Student: The target is an exo-alpha-sialidase from a Planctomycetaceae bacterium: MNGPSIAGHATQVAVAWFTRPESRDPQVRLARSQDAGEHFGQVVTIDQERPLGRPAVAVLSDGSAFVCWLRRAAGHSELCAARVVEEGRIATQWTLATVSAGRASGFPRVTADGLAAIVCWTNGNAPDSTVRAVRVSFAR

The starting nanobody, numbered sequentially, is: EVQLQASGGGLVQAGGSLRLSCAASRSISTASTNGWYRQAPGKQRELVASISSDGWTFYPDSVKGRFAISRDNAENTVYLQMNSLKPEDTAVYYCNTQWGGFRSFWGQGTQVTVSS

Backbone model:
Amino acid sequence: MNGPSIAGHATQVAVAWFTRPESRDPQVRLARSQDAGEHFGQVVTIDQERPLGRPAVAVLSDGSAFVCWLRRAAGHSELCAARVVEEGRIATQWTLATVSAGRASGFPRVTADGLAAIVCWTNGNAPDSTVRAVRVSFAR
Amino acid sequence: EVQLQASGGGLVQAGGSLRLSCAASRSISTASTNGWYRQAPGKQRELVASISSDGWTFYPDSVKGRFAISRDNAENTVYLQMNSLKPEDTAVYYCNTQWGGFRSFWGQGTQVTVSS
Repeated sequence: MNGPSIAGHATQVAVAWFTRPESRDPQVRLARSQDAGEHFGQVVTIDQERPLGRPAVAVLSDGSAFVCWLRRAAGHSELCAARVVEEGRIATQWTLATVSAGRASGFPRVTADGLAAIVCWTNGNAPDSTVRAVRVSFAR
Repeated sequence: EVQLQASGGGLVQAGGSLRLSCAASRSISTASTNGWYRQAPGKQRELVASISSDGWTFYPDSVKGRFAISRDNAENTVYLQMNSLKPEDTAVYYCNTQWGGFRSFWGQGTQVTVSS
């Protein structure tokens, strides 16, 4: 369940993944392509402060990437998100929700609707886990 | 470290408005994101508004068009204008400031109660 996530919009492609590099610190990373996956640009480290992983990514209509993933916190997990814009810059980062600490909790998925992201995740423990969803709209 | 003081909550009738303020003990001009969150009894804390350092705002659909976040860097204060309030907006509201690396700072909550 910690495999990469991929999304595209037109010729823009984004891949997000969870990794443990040589330094033992787990990370969530992102790479983007502007040529439909022929070439990927620089790798962006989204989170290196002990993420739990399970990244999901969408590409918004302006070409930006919306990434969400899980992070450990005291007594619970946090559903984190970031919007990554041109040149790999993280323009926004925030916590969308707290998620209960359970192995059935926090399987985020995301899709784009123009300049909005629709994020869903599981919450709670089997057999009583639930699916939660939020649509987040971006405006200038 | 920064200390955040949220204020402006209270009791209001449905359809009414409130303006929340979050005063920071130091400059927030370099913060990557400022946000307002809420938690109703028995529910998870959830985002209701955020504003990025370059001025982009983000809202879940449940409040879009009704809530507006703004930031005054000169006063080190973040505001949440809440209009057309509904009973389901009843919650404790918390402000949050984040710097890079997800270093998060939370204010104490302020209660908002919307009566029908």

All structures and changes in binding here are predictions, not measurements.

The first trial is p.Ser50Asn/p.Phe58Leu in the binder's CDR2. What happens?

Tutor: Ser50 has no steady contact, while Phe58 lies against target Trp94, Val136 and Phe138. The pair ranks higher and becomes the running best. Asn50 reaches target Trp94, and Leu58 keeps the old partners and adds Ser137. Fuller cover of Trp94 may help, though neither mutation can be credited alone.

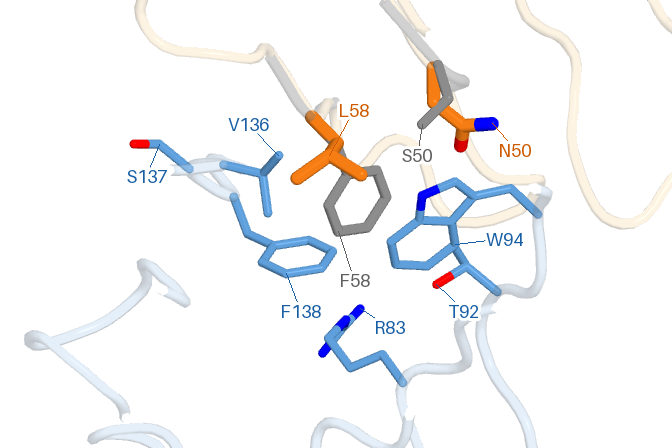
Binder p.Ser50Asn/p.Phe58Leu near target Trp94, Val136 and Phe138, with old side chains gray, new ones orange and target residues blue. Dashes in these pictures mark polar contacts in a single prediction; the text follows the consensus of the predictions, so the two can differ.

Student: What about p.Thr33Lys/p.Asn50Ile?

Tutor: Thr33, in CDR1, touches target Thr92 and hydrogen-bonds to the Gln93 backbone; Asn50 meets target Trp94. This is a poorer predicted binder. The backbone bond and Trp94 contact survive, but the pose shifts and binder positions 33 and 52 leave target Thr92, which may explain the drop.

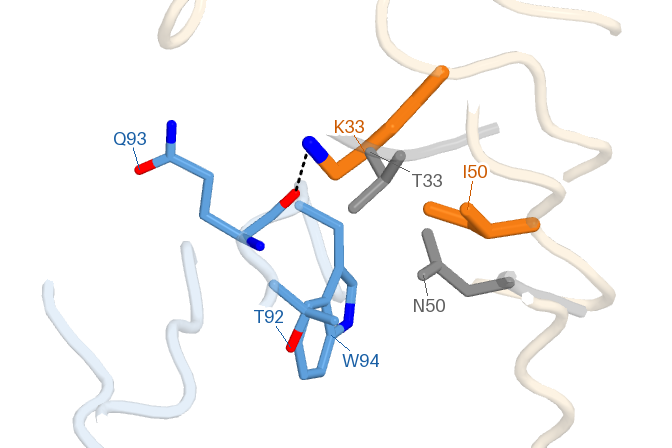
Binder p.Thr33Lys/p.Asn50Ile beside target Thr92, Gln93 and Trp94.

Student: And p.Gly101Lys, in CDR3?

Tutor: Gly101 only grazes target Glu49 and Gln93. Lysine ranks lower. It gains contacts with target Thr45, Ile90 and Gln93, but binder Phe102 loses target Trp69, so the long side chain may disturb the loop.

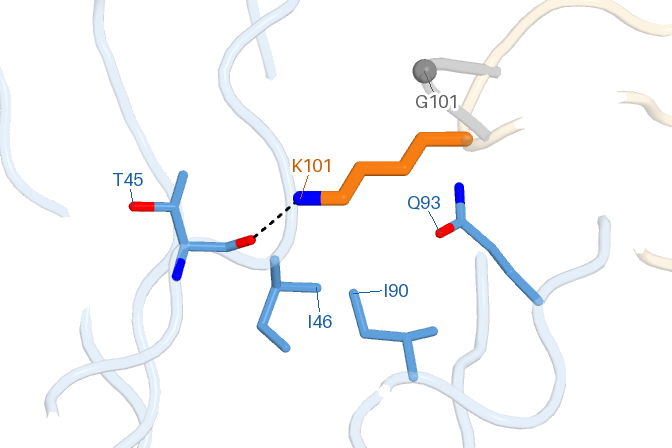
Binder p.Gly101Lys with target Thr45, Ile90 and Gln93.

Student: How does p.Gly55Pro fare?

Tutor: Gly55, in CDR2, brushes target Ala139. The mutation gives a poorer predicted binder. Proline makes no more contact, while binder Thr57 loses its hydrogen bond to the target's Ala139 backbone. The rigid ring probably alters the turn.

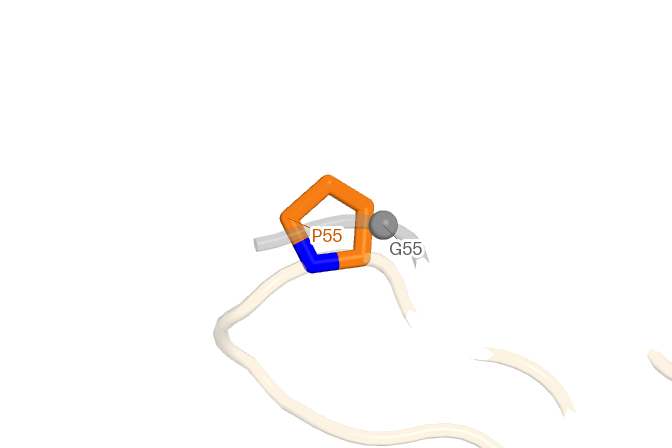
Binder p.Gly55Pro, with no target residue close enough to draw.

Student: What does p.Gln98Val do?

Tutor: Gln98, in CDR3, has only faint contact with target Gln93 and Trp94. Valine ranks higher and is carried forward. It rests against target Gln93, and the pose shifts so that binder Ser32 hydrogen-bonds to that residue and Thr33 to target Thr92. A compact side chain may let the binder settle onto this strand, even though its Asp54 loses a salt bridge to target Arg89.

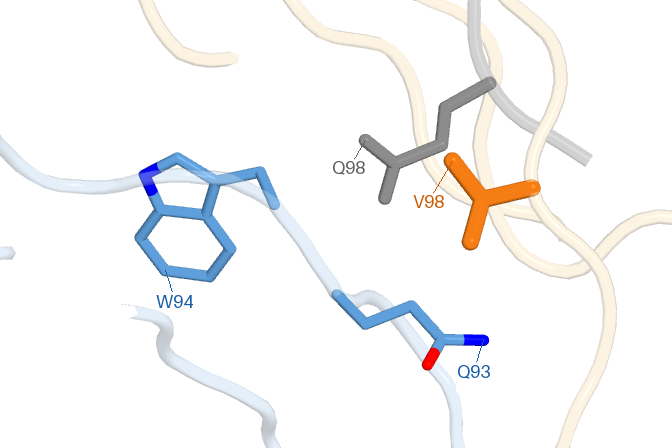
Binder p.Gln98Val beside target Gln93 and Trp94.

Student: Then p.Ser32Ile, in CDR1?

Tutor: Ser32 makes that hydrogen bond to target Gln93. Replacing it gives a better predicted binder and the new running best. Ile32 spans target Ile90, Thr92 and Gln93, so burying nonpolar surface seems worth more here than the bond.

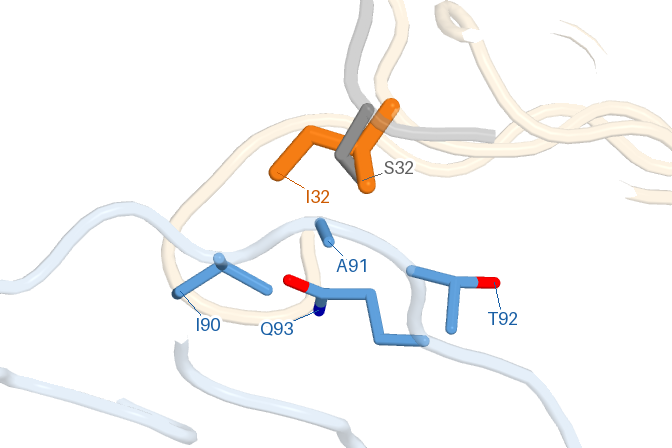
Binder p.Ser32Ile against target Ile90, Thr92 and Gln93.

Student: What comes of p.Ile32Leu/p.Phe102Leu?

Tutor: Ile32 covers that stretch, and CDR3's Phe102 sits among target Asp47, Trp69, Arg71, Cys80, Gln93 and Trp94. The combination ranks lower. Leu32 keeps only target Gln93, and Leu102 loses target Asp47 and Trp69. Thinner packing at either site could be responsible.

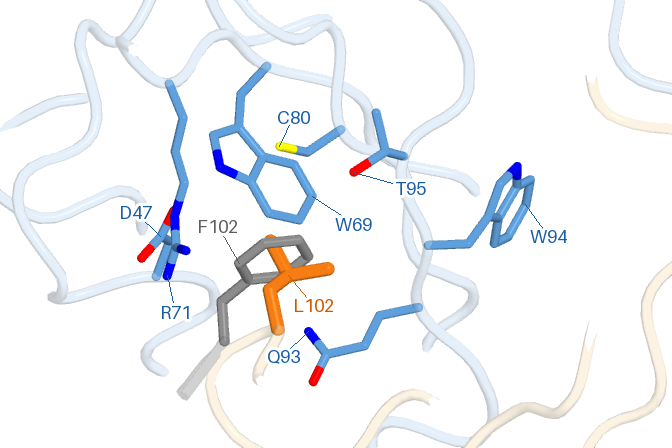
The p.Phe102Leu part of the binder variant, among target Trp69, Arg71, Cys80 and Trp94.

Student: How about p.Ser52Arg/p.Gly101Arg?

Tutor: Ser52, in CDR2, touches target Thr92, and Gly101 now forms a backbone hydrogen bond with target Gln48. This variant ranks far lower, and no reliable binding arrangement emerges. Either bulky, charged side chain might be hard to accommodate.

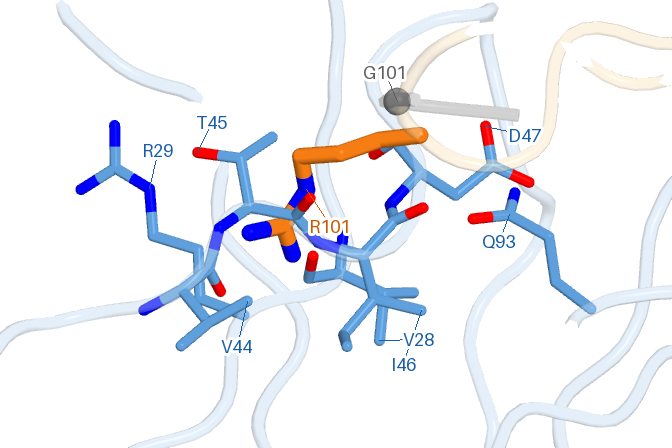
Binder p.Gly101Arg near target Thr45, Ile46 and Asp47, with the variant laid onto the earlier design's pose.

Student: And p.Phe102Gln?

Tutor: Phe102 fills the pocket around target Trp69, Cys80 and Trp94. Glutamine makes a far poorer predicted binder, whose placement is too uncertain to read contacts from. A flexible polar amide may be costly to bury among those rings.

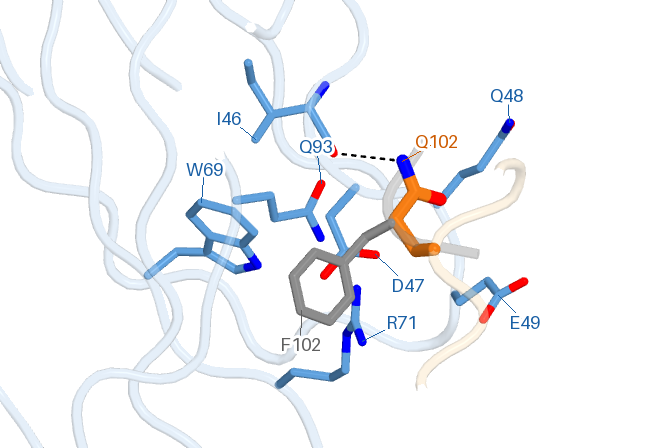
Binder p.Phe102Gln near target Asp47, Trp69 and Arg71.

Student: What happens with p.Ser52Tyr/p.Arg103Thr?

Tutor: Ser52 lies against target Thr92, and CDR3's Arg103 against target Glu49. The pair ranks far lower, without a trustworthy pose. Tyrosine may crowd the strand, or removing a positive charge beside the glutamate may hurt; this trial cannot separate them.

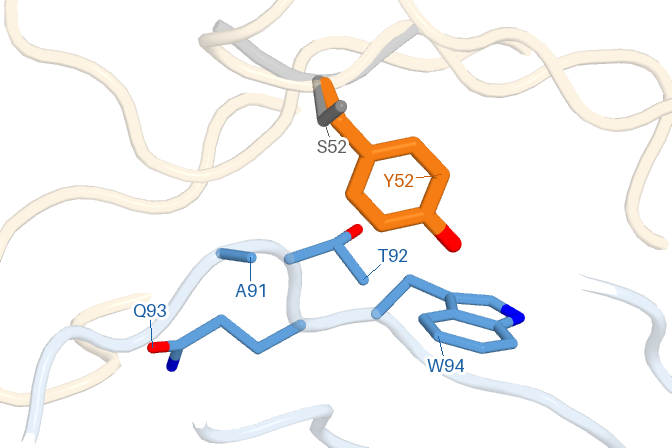
Binder p.Ser52Tyr near target Ala91, Thr92 and Trp94, with the variant laid onto the earlier design's pose.

Student: What about p.Phe102Tyr?

Tutor: Phe102 occupies the pocket by target Trp69 and Arg71. Tyrosine ranks about the same, so phenylalanine stays. The ring keeps its partners, and the residue adds hydrogen bonds to target Ile46 and Thr95. Those may merely repay the cost of taking a hydroxyl out of water.

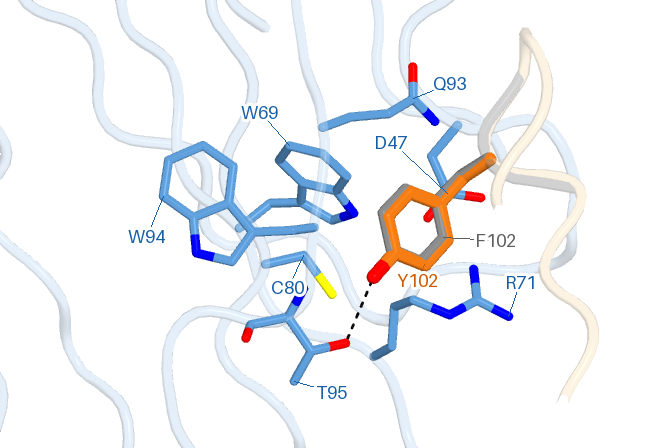
Binder p.Phe102Tyr among target Trp69, Arg71, Trp94 and Thr95.

Student: And p.Ser52Asp?

Tutor: Ser52 sits against target Thr92. Aspartate ranks far lower, despite forming a salt bridge with target Arg83 and a hydrogen bond to Thr92. The pose shifts, separating binder Ile32 from target Ile90 and breaking binder Thr33's bond to target Thr92. The charge apparently fits only at the expense of a better arrangement.

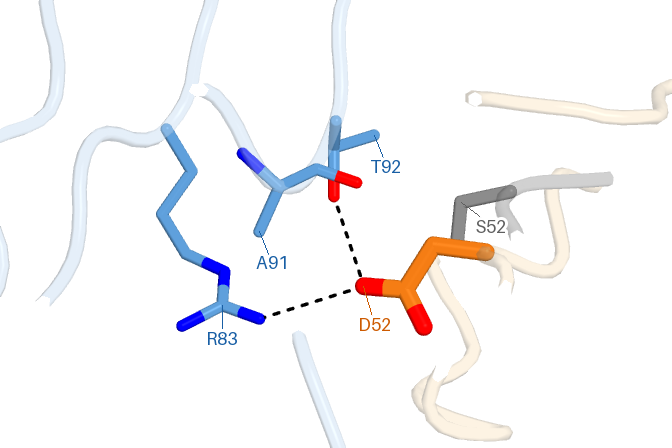
Binder p.Ser52Asp with target Arg83 and Thr92.

Student: What does p.Phe102Gly do?

Tutor: It removes the ring that meets target Trp69, Arg71 and Trp94. The ranking is essentially unchanged, and the running best stands. Gly102 hydrogen-bonds through its backbone to target Ile46 and Arg71. Flexibility may offset the lost packing, but the contacts don't fully explain why glycine is tolerated and glutamine isn't.

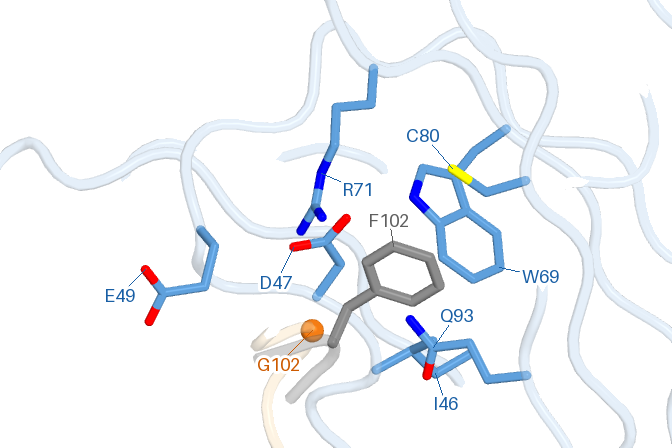
Binder p.Phe102Gly near target Ile46, Trp69 and Arg71.

Student: How does p.Ile32Met compare?

Tutor: Ile32 covers target Ile90, Thr92 and Gln93. With methionine, the design is a poorer predicted binder. Met32 misses target Ile90, and binder Thr33 loses its bond to target Thr92. Isoleucine's branched shape seems to matter, beyond simply being nonpolar.

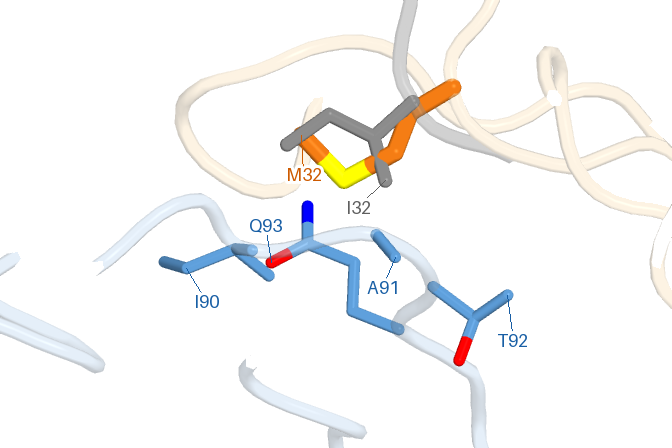
Binder p.Ile32Met beside target Ile90, Thr92 and Gln93.

Student: And p.Ile32Leu/p.Ser53Thr?

Tutor: Ile32 has those same partners, while CDR2's Ser53 just skims target Ala91. Together the mutations rank far lower. Leu32 again holds only target Gln93, Thr53 makes no lasting contact, and the pose shifts, taking binder Asn50 and Trp56 off target Trp94. Those losses probably matter, though either mutation could drive them.

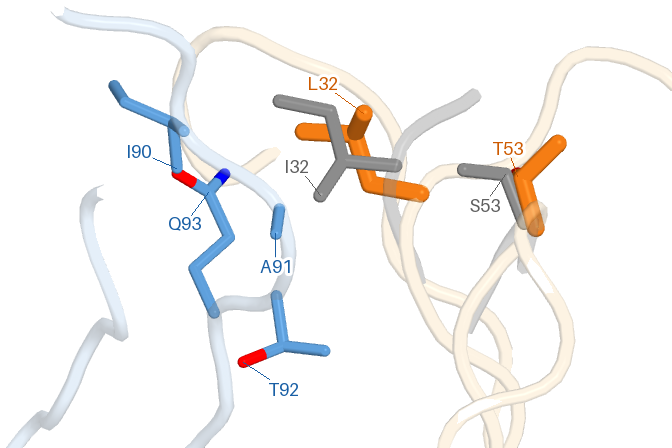
Binder p.Ile32Leu/p.Ser53Thr near target Ile90, Ala91 and Gln93.

Student: What about p.Leu58Ser?

Tutor: Leu58 rests on target Trp94. Serine yields a far poorer predicted binder with no dependable pose. A small polar side chain presumably leaves the tryptophan's nonpolar surface uncovered.

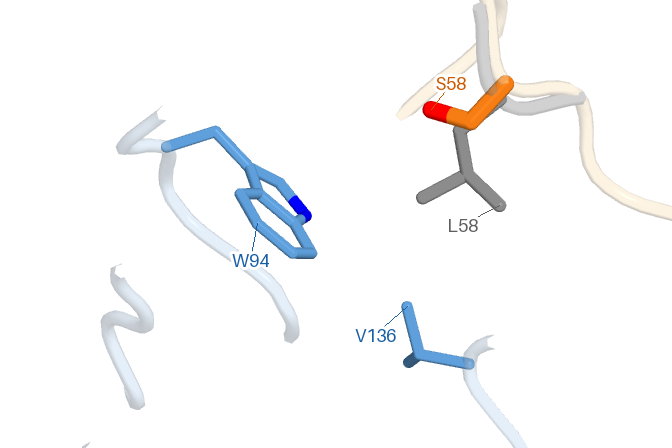
Binder p.Leu58Ser near target Trp94 and Val136, with the variant laid onto the earlier design's pose.

Student: Which design is best overall?

Tutor: The one carrying p.Ser32Ile/p.Ser50Asn/p.Phe58Leu/p.Gln98Val, which ranks far higher than the start and has a confidently predicted interface: EVQLQASGGGLVQAGGSLRLSCAASRSISTAITNGWYRQAPGKQRELVANISSDGWTLYPDSVKGRFAISRDNAENTVYLQMNSLKPEDTAVYYCNTVWGGFRSFWGQGTQVTVSS

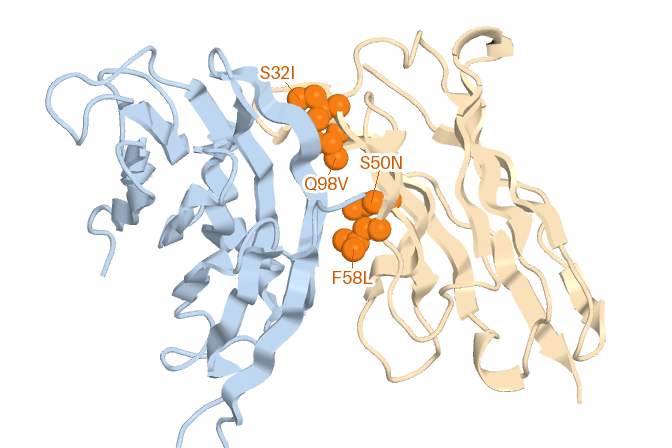
The whole final complex, with the target pale blue, the binder pale orange and side chains that differ from the start as orange spheres.

Student: What does this target want from a binder?

Tutor: The predictions favor close cover of the target strand from Ile90 to Thr95. On the binder, that means branched, nonpolar Ile32 reaching target Ile90, compact Val98 against target Gln93, and Thr33 hydrogen-bonding to target Thr92 and Gln93. Binder Asn50, Trp56 and nonpolar Leu58 gather around target Trp94, while framework Tyr37 bonds to the target's Thr95 backbone. Binder position 102, by target Trp69 and Arg71, accepts phenylalanine, tyrosine or glycine about equally.

They also favor keeping binder Ser52 small and neutral and retaining Gly55 and Gly101. They disfavor methionine at 32, serine at 58, glutamine at 102, and new salt bridges or hydrogen bonds that come at the cost of the fit along that strand.